Mutating an antibody Fv against small redox-active disulfide protein 2

The target is small redox-active disulfide protein 2 from Flavobacteriia: MKIIKVLGTGCPSCVSAEKVVVDVVNELNIEAKIIKVTEITEIMMYDVMITPAIVIDEKVVLKGRVPSKDEMQALLIDNFANNACCSEESAGDSCCSDDSSDACCSSEDKTSGCC

The starting Fv, numbered sequentially along each chain: VH: QVQLVQSGAEVKKPGASVKVSCKAFGYTFTTYGIHWVRQAPGQGLEWVGWINPLIGSTNYAQKFQGRVTMTRDTSISTAYMELSRLRSDDTAVYYCARNLFGTNALAIWGQGTMVTVSS VL: DIQMTQSPSSVSASVGDRVTIACRASESIYDFLNWYQQRPGKAPQLLIYAASNLQSGVPSRFSGSGSGTDFTLTINSLQPEDFATYYCQQYMSRRNTFGGGTKLEIK

Every structure and every effect on binding described here is a computational prediction, not a measurement.

Variant 1. VH F101L replaces a CDR-H3 phenylalanine that lies against target T9, I40, I43, M44 and T51. The mutation is predicted to leave the Fv a weaker binder, so the starting design remains the incumbent. No reliable pose emerges. Leucine is also hydrophobic, but probably cannot cover this patch as a broad aromatic ring does.

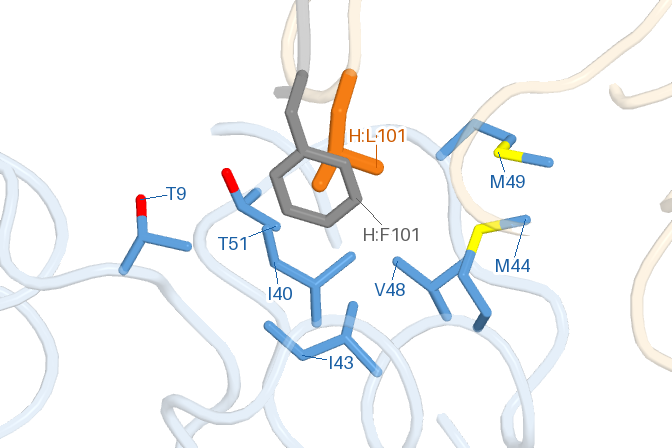
VH F101L near target T9, I40, I43 and M44, with the old side chain gray, the new one orange and target residues blue. These views use one predicted model apiece and draw its polar contacts as dashes; some don't hold up in repeat predictions, and the text doesn't count them.

Variant 2. VL R94Y changes a CDR-L3 arginine that has no persistent contact with the target. With this mutation, predicted affinity is roughly preserved, and the incumbent stays. Tyrosine finds no lasting partner either, which may be why exchanging a charge for a ring matters little.

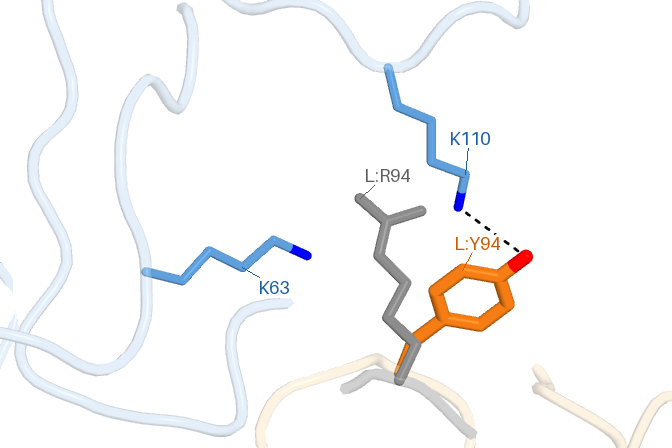
VL R94Y with target K63 and K110.

Variant 3. VH G102L adds a side chain to a CDR-H3 glycine whose backbone hydrogen-bonds to the backbones of target M49 and T51. Its computed effect is to weaken binding greatly, and it is discarded. The complex can no longer be modelled with confidence. Backbone pairing requires a close approach, which likely leaves no room for leucine.

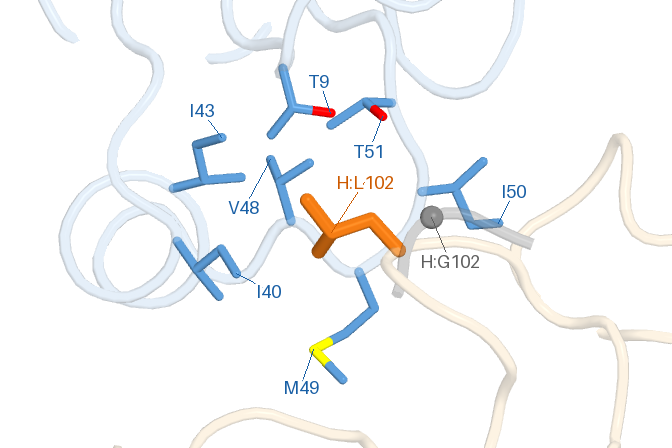
VH G102L beside target M49, I50 and T51.

Variant 4. VH T30L/N52R alters a CDR-H1 threonine that grazes target M44 and a CDR-H2 asparagine that hydrogen-bonds to target D47 and the M44 backbone while resting on M49. This variant is expected to bind far less avidly than the incumbent, and neither mutation is kept. Its placement is uncertain. Arginine may be too long to reproduce the asparagine's hydrogen bonds, although the two mutations are not tested separately.

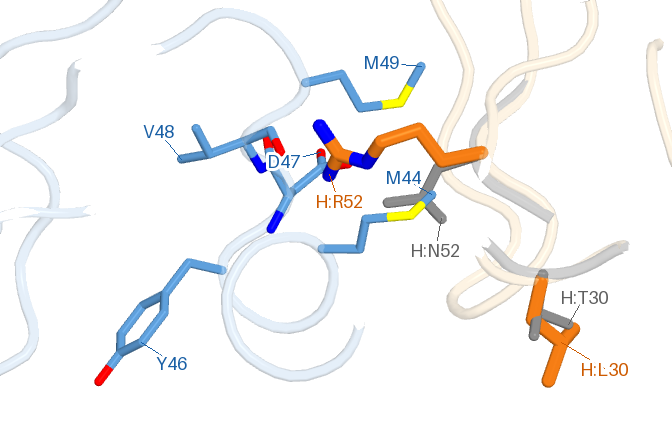
VH T30L/N52R overlaid on the earlier pose, with target M44, D47 and M49.

Variant 5. VH T31Y enlarges a CDR-H1 threonine that only brushes target I40, T41 and M44. For binding the target, the mutation is predicted to be beneficial, and this variant becomes the incumbent. The tyrosine packs against target I40, while VH F101 loses its contact with target T51. Firmer contact with the hydrophobic face of the target helix may outweigh that loss.

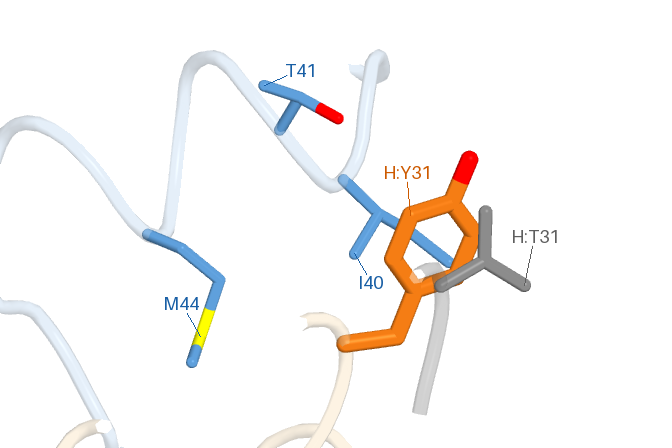
VH T31Y with target I40, T41 and M44.

Variant 6. VL F32R puts a positive charge in place of a CDR-L1 ring that rests on target G64 and R65. The prediction leaves the Fv an about equally good binder, so the incumbent stands. The pose shifts, and the arginine lies against target G64 and hydrogen-bonds to its backbone. That bond plausibly offsets the lost packing on target R65.

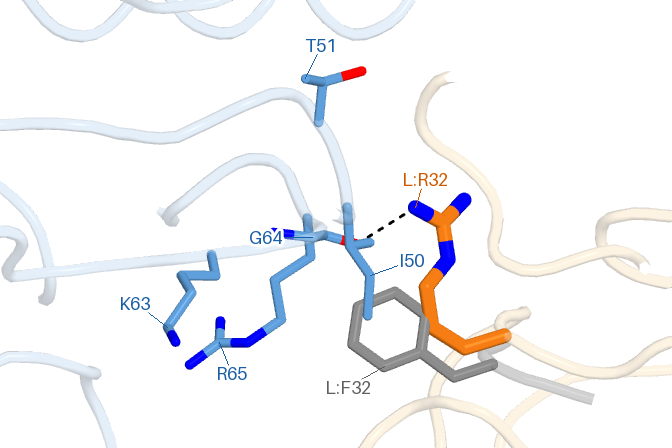
VL F32R near target K63, G64 and R65.

Variant 7. VH F101N substitutes a small amide for the ring that covers target T9, I40, I43 and M44. Here modelled affinity falls steeply, and phenylalanine is retained. No dependable binding mode is found. Asparagine gives up hydrophobicity as well as size, which likely suits this mostly nonpolar patch even less than leucine does.

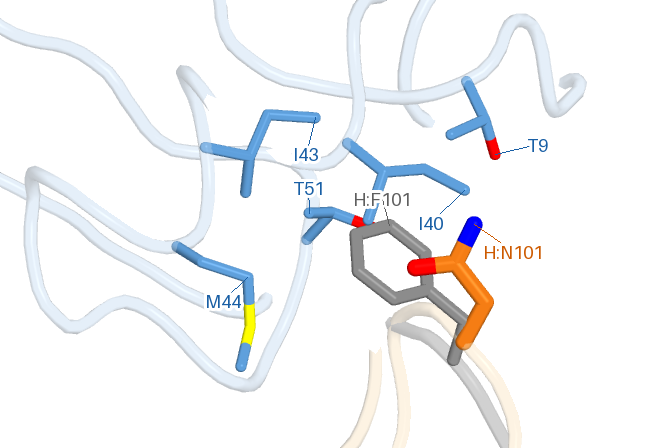
VH F101N among target T9, I40, I43 and M44.

Variant 8. VH F101E/G102Y changes the same ring together with the adjacent glycine, which in the incumbent pairs with the backbone of target T51. What the pair does to predicted binding is weaken it severely, and both mutations are dropped. The pose is unresolved. A charge on a nonpolar patch or bulk at a tight backbone contact could each be responsible.

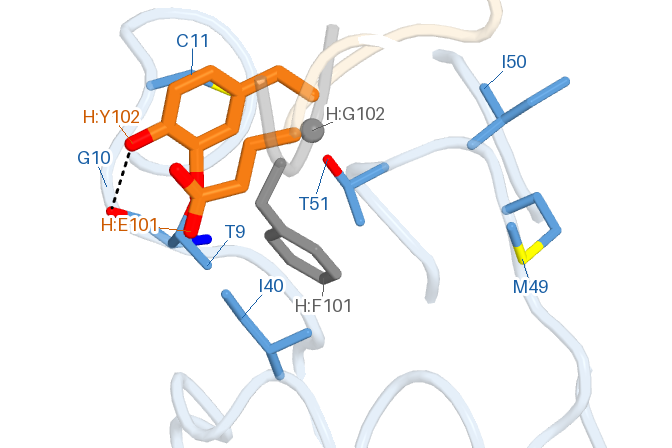
VH F101E/G102Y with target T9, I40, M49 and T51.

Variant 9. VH G102Y alone replaces the glycine bonded to target T51, leaving VH F101 in place. The variant is predicted to bind far less avidly than the incumbent and is set aside. Again there is no trustworthy pose. Since both leucine and tyrosine are so costly, the site probably depends on glycine's small size or backbone flexibility.

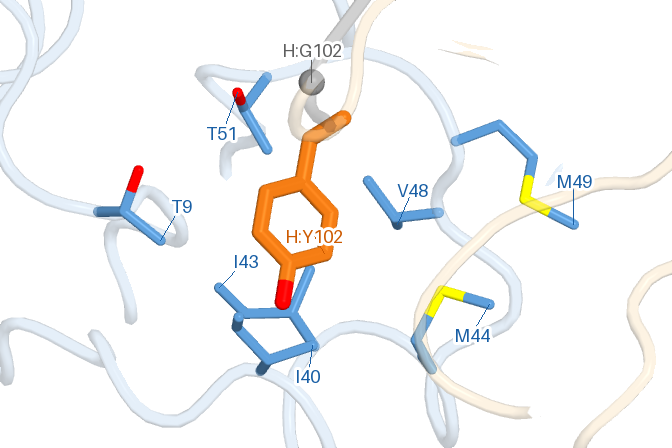
VH G102Y overlaid on the earlier pose, with target I43, V48, M49 and T51.

Variant 10. VH N52V/VL F32Y removes the amide that bonds to target D47 and the M44 backbone, and adds a hydroxyl to the ring on target G64 and R65. As far as computed binding goes, the pair is strongly detrimental, and the incumbent is unchanged. New contacts cannot be assigned reliably. Suspicion falls on VH N52V, because valine's side chain cannot hydrogen-bond and VL position 32 has already tolerated arginine, but neither mutation is isolated.

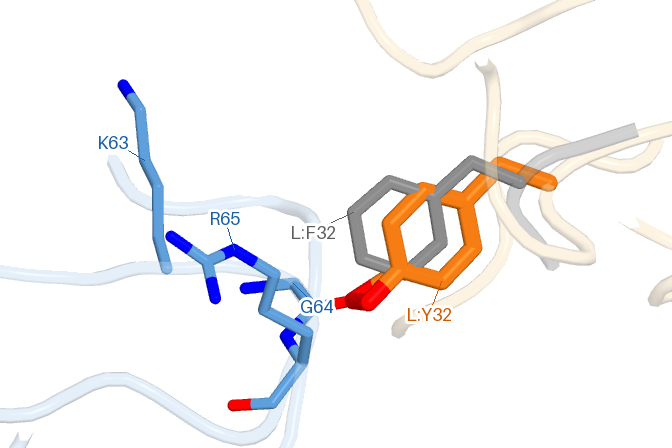
VL F32Y beside target K63, G64 and R65.

Variant 11. VL F32W widens the ring that lies on target G64 and R65. It leaves the Fv about as good a binder by prediction and is not adopted. Tryptophan keeps both contacts, reaches target I50 and K63, and hydrogen-bonds to the target G64 backbone. The contacts do not explain why this larger footprint brings no gain.

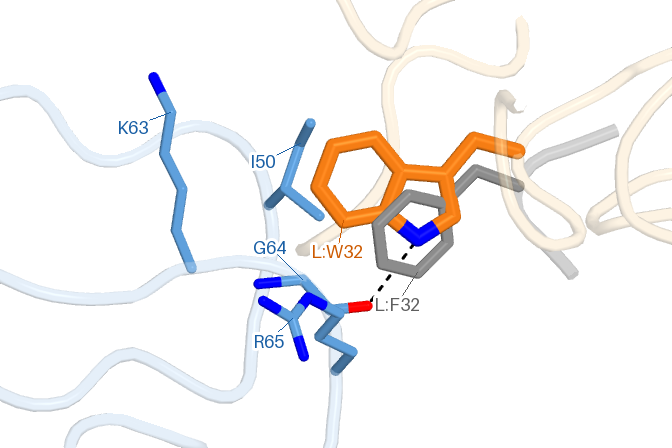
VL F32W with target I50, K63, G64 and R65.

Variant 12. VL Y30F removes the hydroxyl from a CDR-L1 tyrosine that leans on target R65. Where this mutation is made, expected affinity is essentially preserved, and tyrosine stays. Phenylalanine makes the same contact, suggesting that the ring provides the interaction and the hydroxyl adds little.

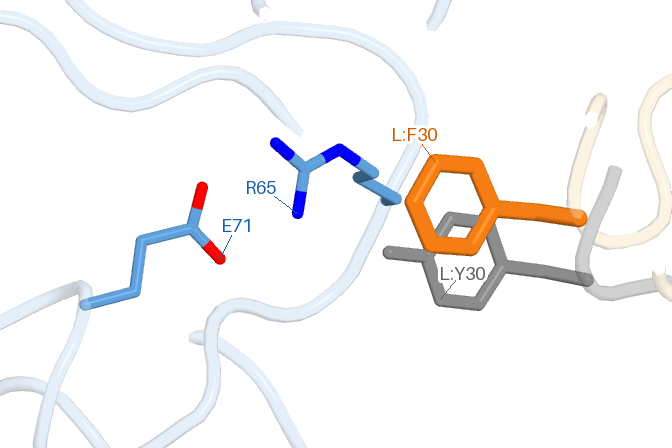
VL Y30F with target R65 and E71.

Variant 13. VH T103S/VL Y91G trims a CDR-H3 threonine that skims target M49 and removes a CDR-L3 ring that sits on target I50. The predicted effect is to strengthen binding, and both mutations enter the incumbent. In a shifted pose, VH S103 forms a backbone-to-backbone hydrogen bond with target M49, while VL G91 scarcely reaches target I50. Less bulk may let CDR-H3 settle against the target loop, but neither mutation can be credited alone.

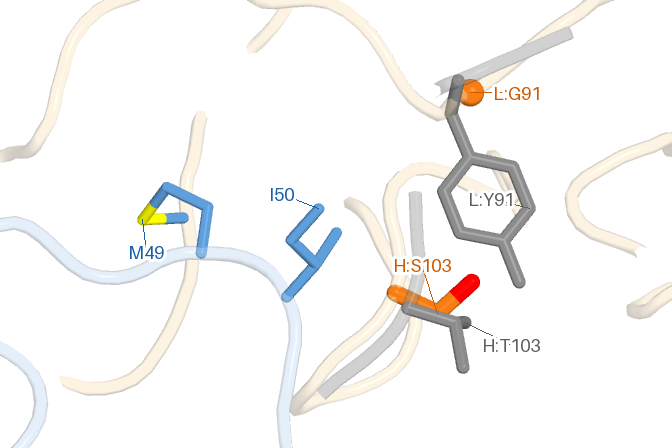
VH T103S/VL Y91G with target M49 and I50.

Variant 14. VH G33A adds a methyl group to a CDR-H1 glycine in marginal contact with target M44 and M49. The variant is expected to bind more avidly than the incumbent and replaces it. Alanine's own contacts remain marginal, but the pose shifts and VH N52 regains packing against target M49. The benefit may be indirect, perhaps through a more restrained loop that positions its neighbours.

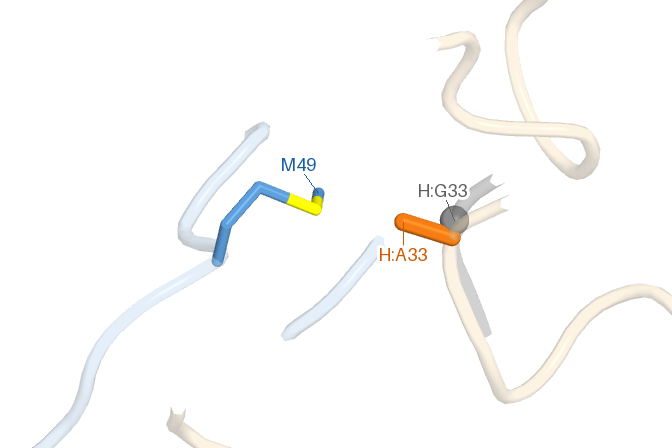
VH G33A beside target M49.

Variant 15. VL F32R again replaces the ring on target G64 and R65, now in an Fv that has acquired VH G33A/T103S and VL Y91G. In this background the mutation is beneficial to predicted binding and is carried forward. The pose moves, and the arginine rests on target G64 while hydrogen-bonding to the backbones of both target T51 and G64. The bond to target T51 is absent in variant 6, so the intervening mutations may have brought it within reach. A neutral mutation can evidently become useful when its surroundings change.

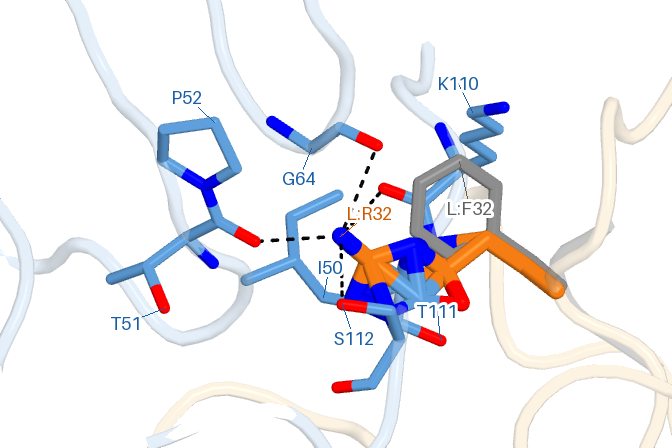
VL F32R with target I50, T51, P52 and G64, the earlier binder overlaid on the variant's pose.

Variant 16. VH Y31N exchanges the tyrosine on target I40 for a smaller, polar residue. This leaves an about equally good binder in the modelling, so tyrosine is kept. The pose shifts, and asparagine also packs against target I40. The gain in variant 5 therefore seems to depend more on making this contact than on having an aromatic ring.

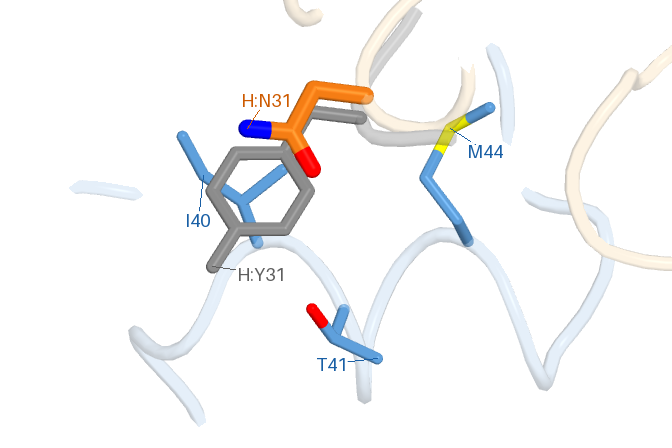
VH Y31N with target I40, T41 and M44.

Variant 17. VH W50V shrinks a CDR-H2 tryptophan that lies against target M49. With this mutation, computed affinity drops sharply, and the incumbent holds. No convincing pose remains. Valine is probably too short to replace the broad surface that the indole offers the methionine.

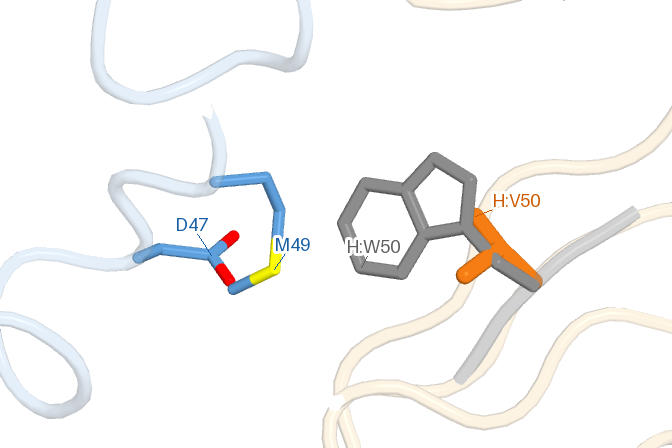
VH W50V overlaid on the earlier pose, with target D47 and M49.

The best design is variant 15, which carries VH T31Y/G33A/T103S and VL F32R/Y91G. It has a confidently modelled interface and is predicted to bind far better than the starting Fv.

Its sequence: VH: QVQLVQSGAEVKKPGASVKVSCKAFGYTFTYYAIHWVRQAPGQGLEWVGWINPLIGSTNYAQKFQGRVTMTRDTSISTAYMELSRLRSDDTAVYYCARNLFGSNALAIWGQGTMVTVSS VL: DIQMTQSPSSVSASVGDRVTIACRASESIYDRLNWYQQRPGKAPQLLIYAASNLQSGVPSRFSGSGSGTDFTLTINSLQPEDFATYYCQQGMSRRNTFGGGTKLEIK

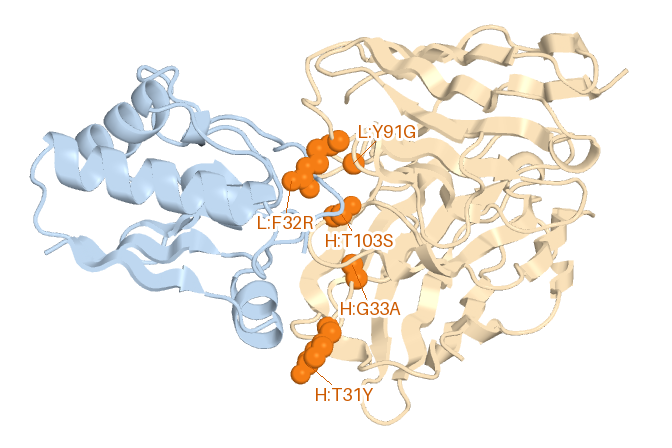
The final complex, with the target pale blue, the binder pale orange and the side chains that differ from the start as orange spheres.

Against this target, the predictions favor hydrophobic cover for the helix spanning I40 to M45. VH F101 supplies a broad ring, VH L54 and I55 add aliphatic packing, and VH position 31 reaches target I40 with either tyrosine or asparagine. Around target D47 and M49, they favor a large aromatic at VH 50 and a short hydrogen-bonding side chain at VH 52, although the latter is changed only in double mutants. VH S57 also bonds to target D47, and alanine is preferred to glycine at VH 33.

The target's loop backbone provides the other main attachment. VH G102 and S103 pair with target T51 and M49, respectively, with the serine favored in combination with VL G91. In that setting, arginine at VL 32 bridges the backbones of target T51 and G64, while either tyrosine or phenylalanine at VL 30 serves against target R65. The predictions argue against smaller or polar residues at VH 101, bulk at VH 102, a small side chain at VH 50 and, less certainly, loss of the amide at VH 52.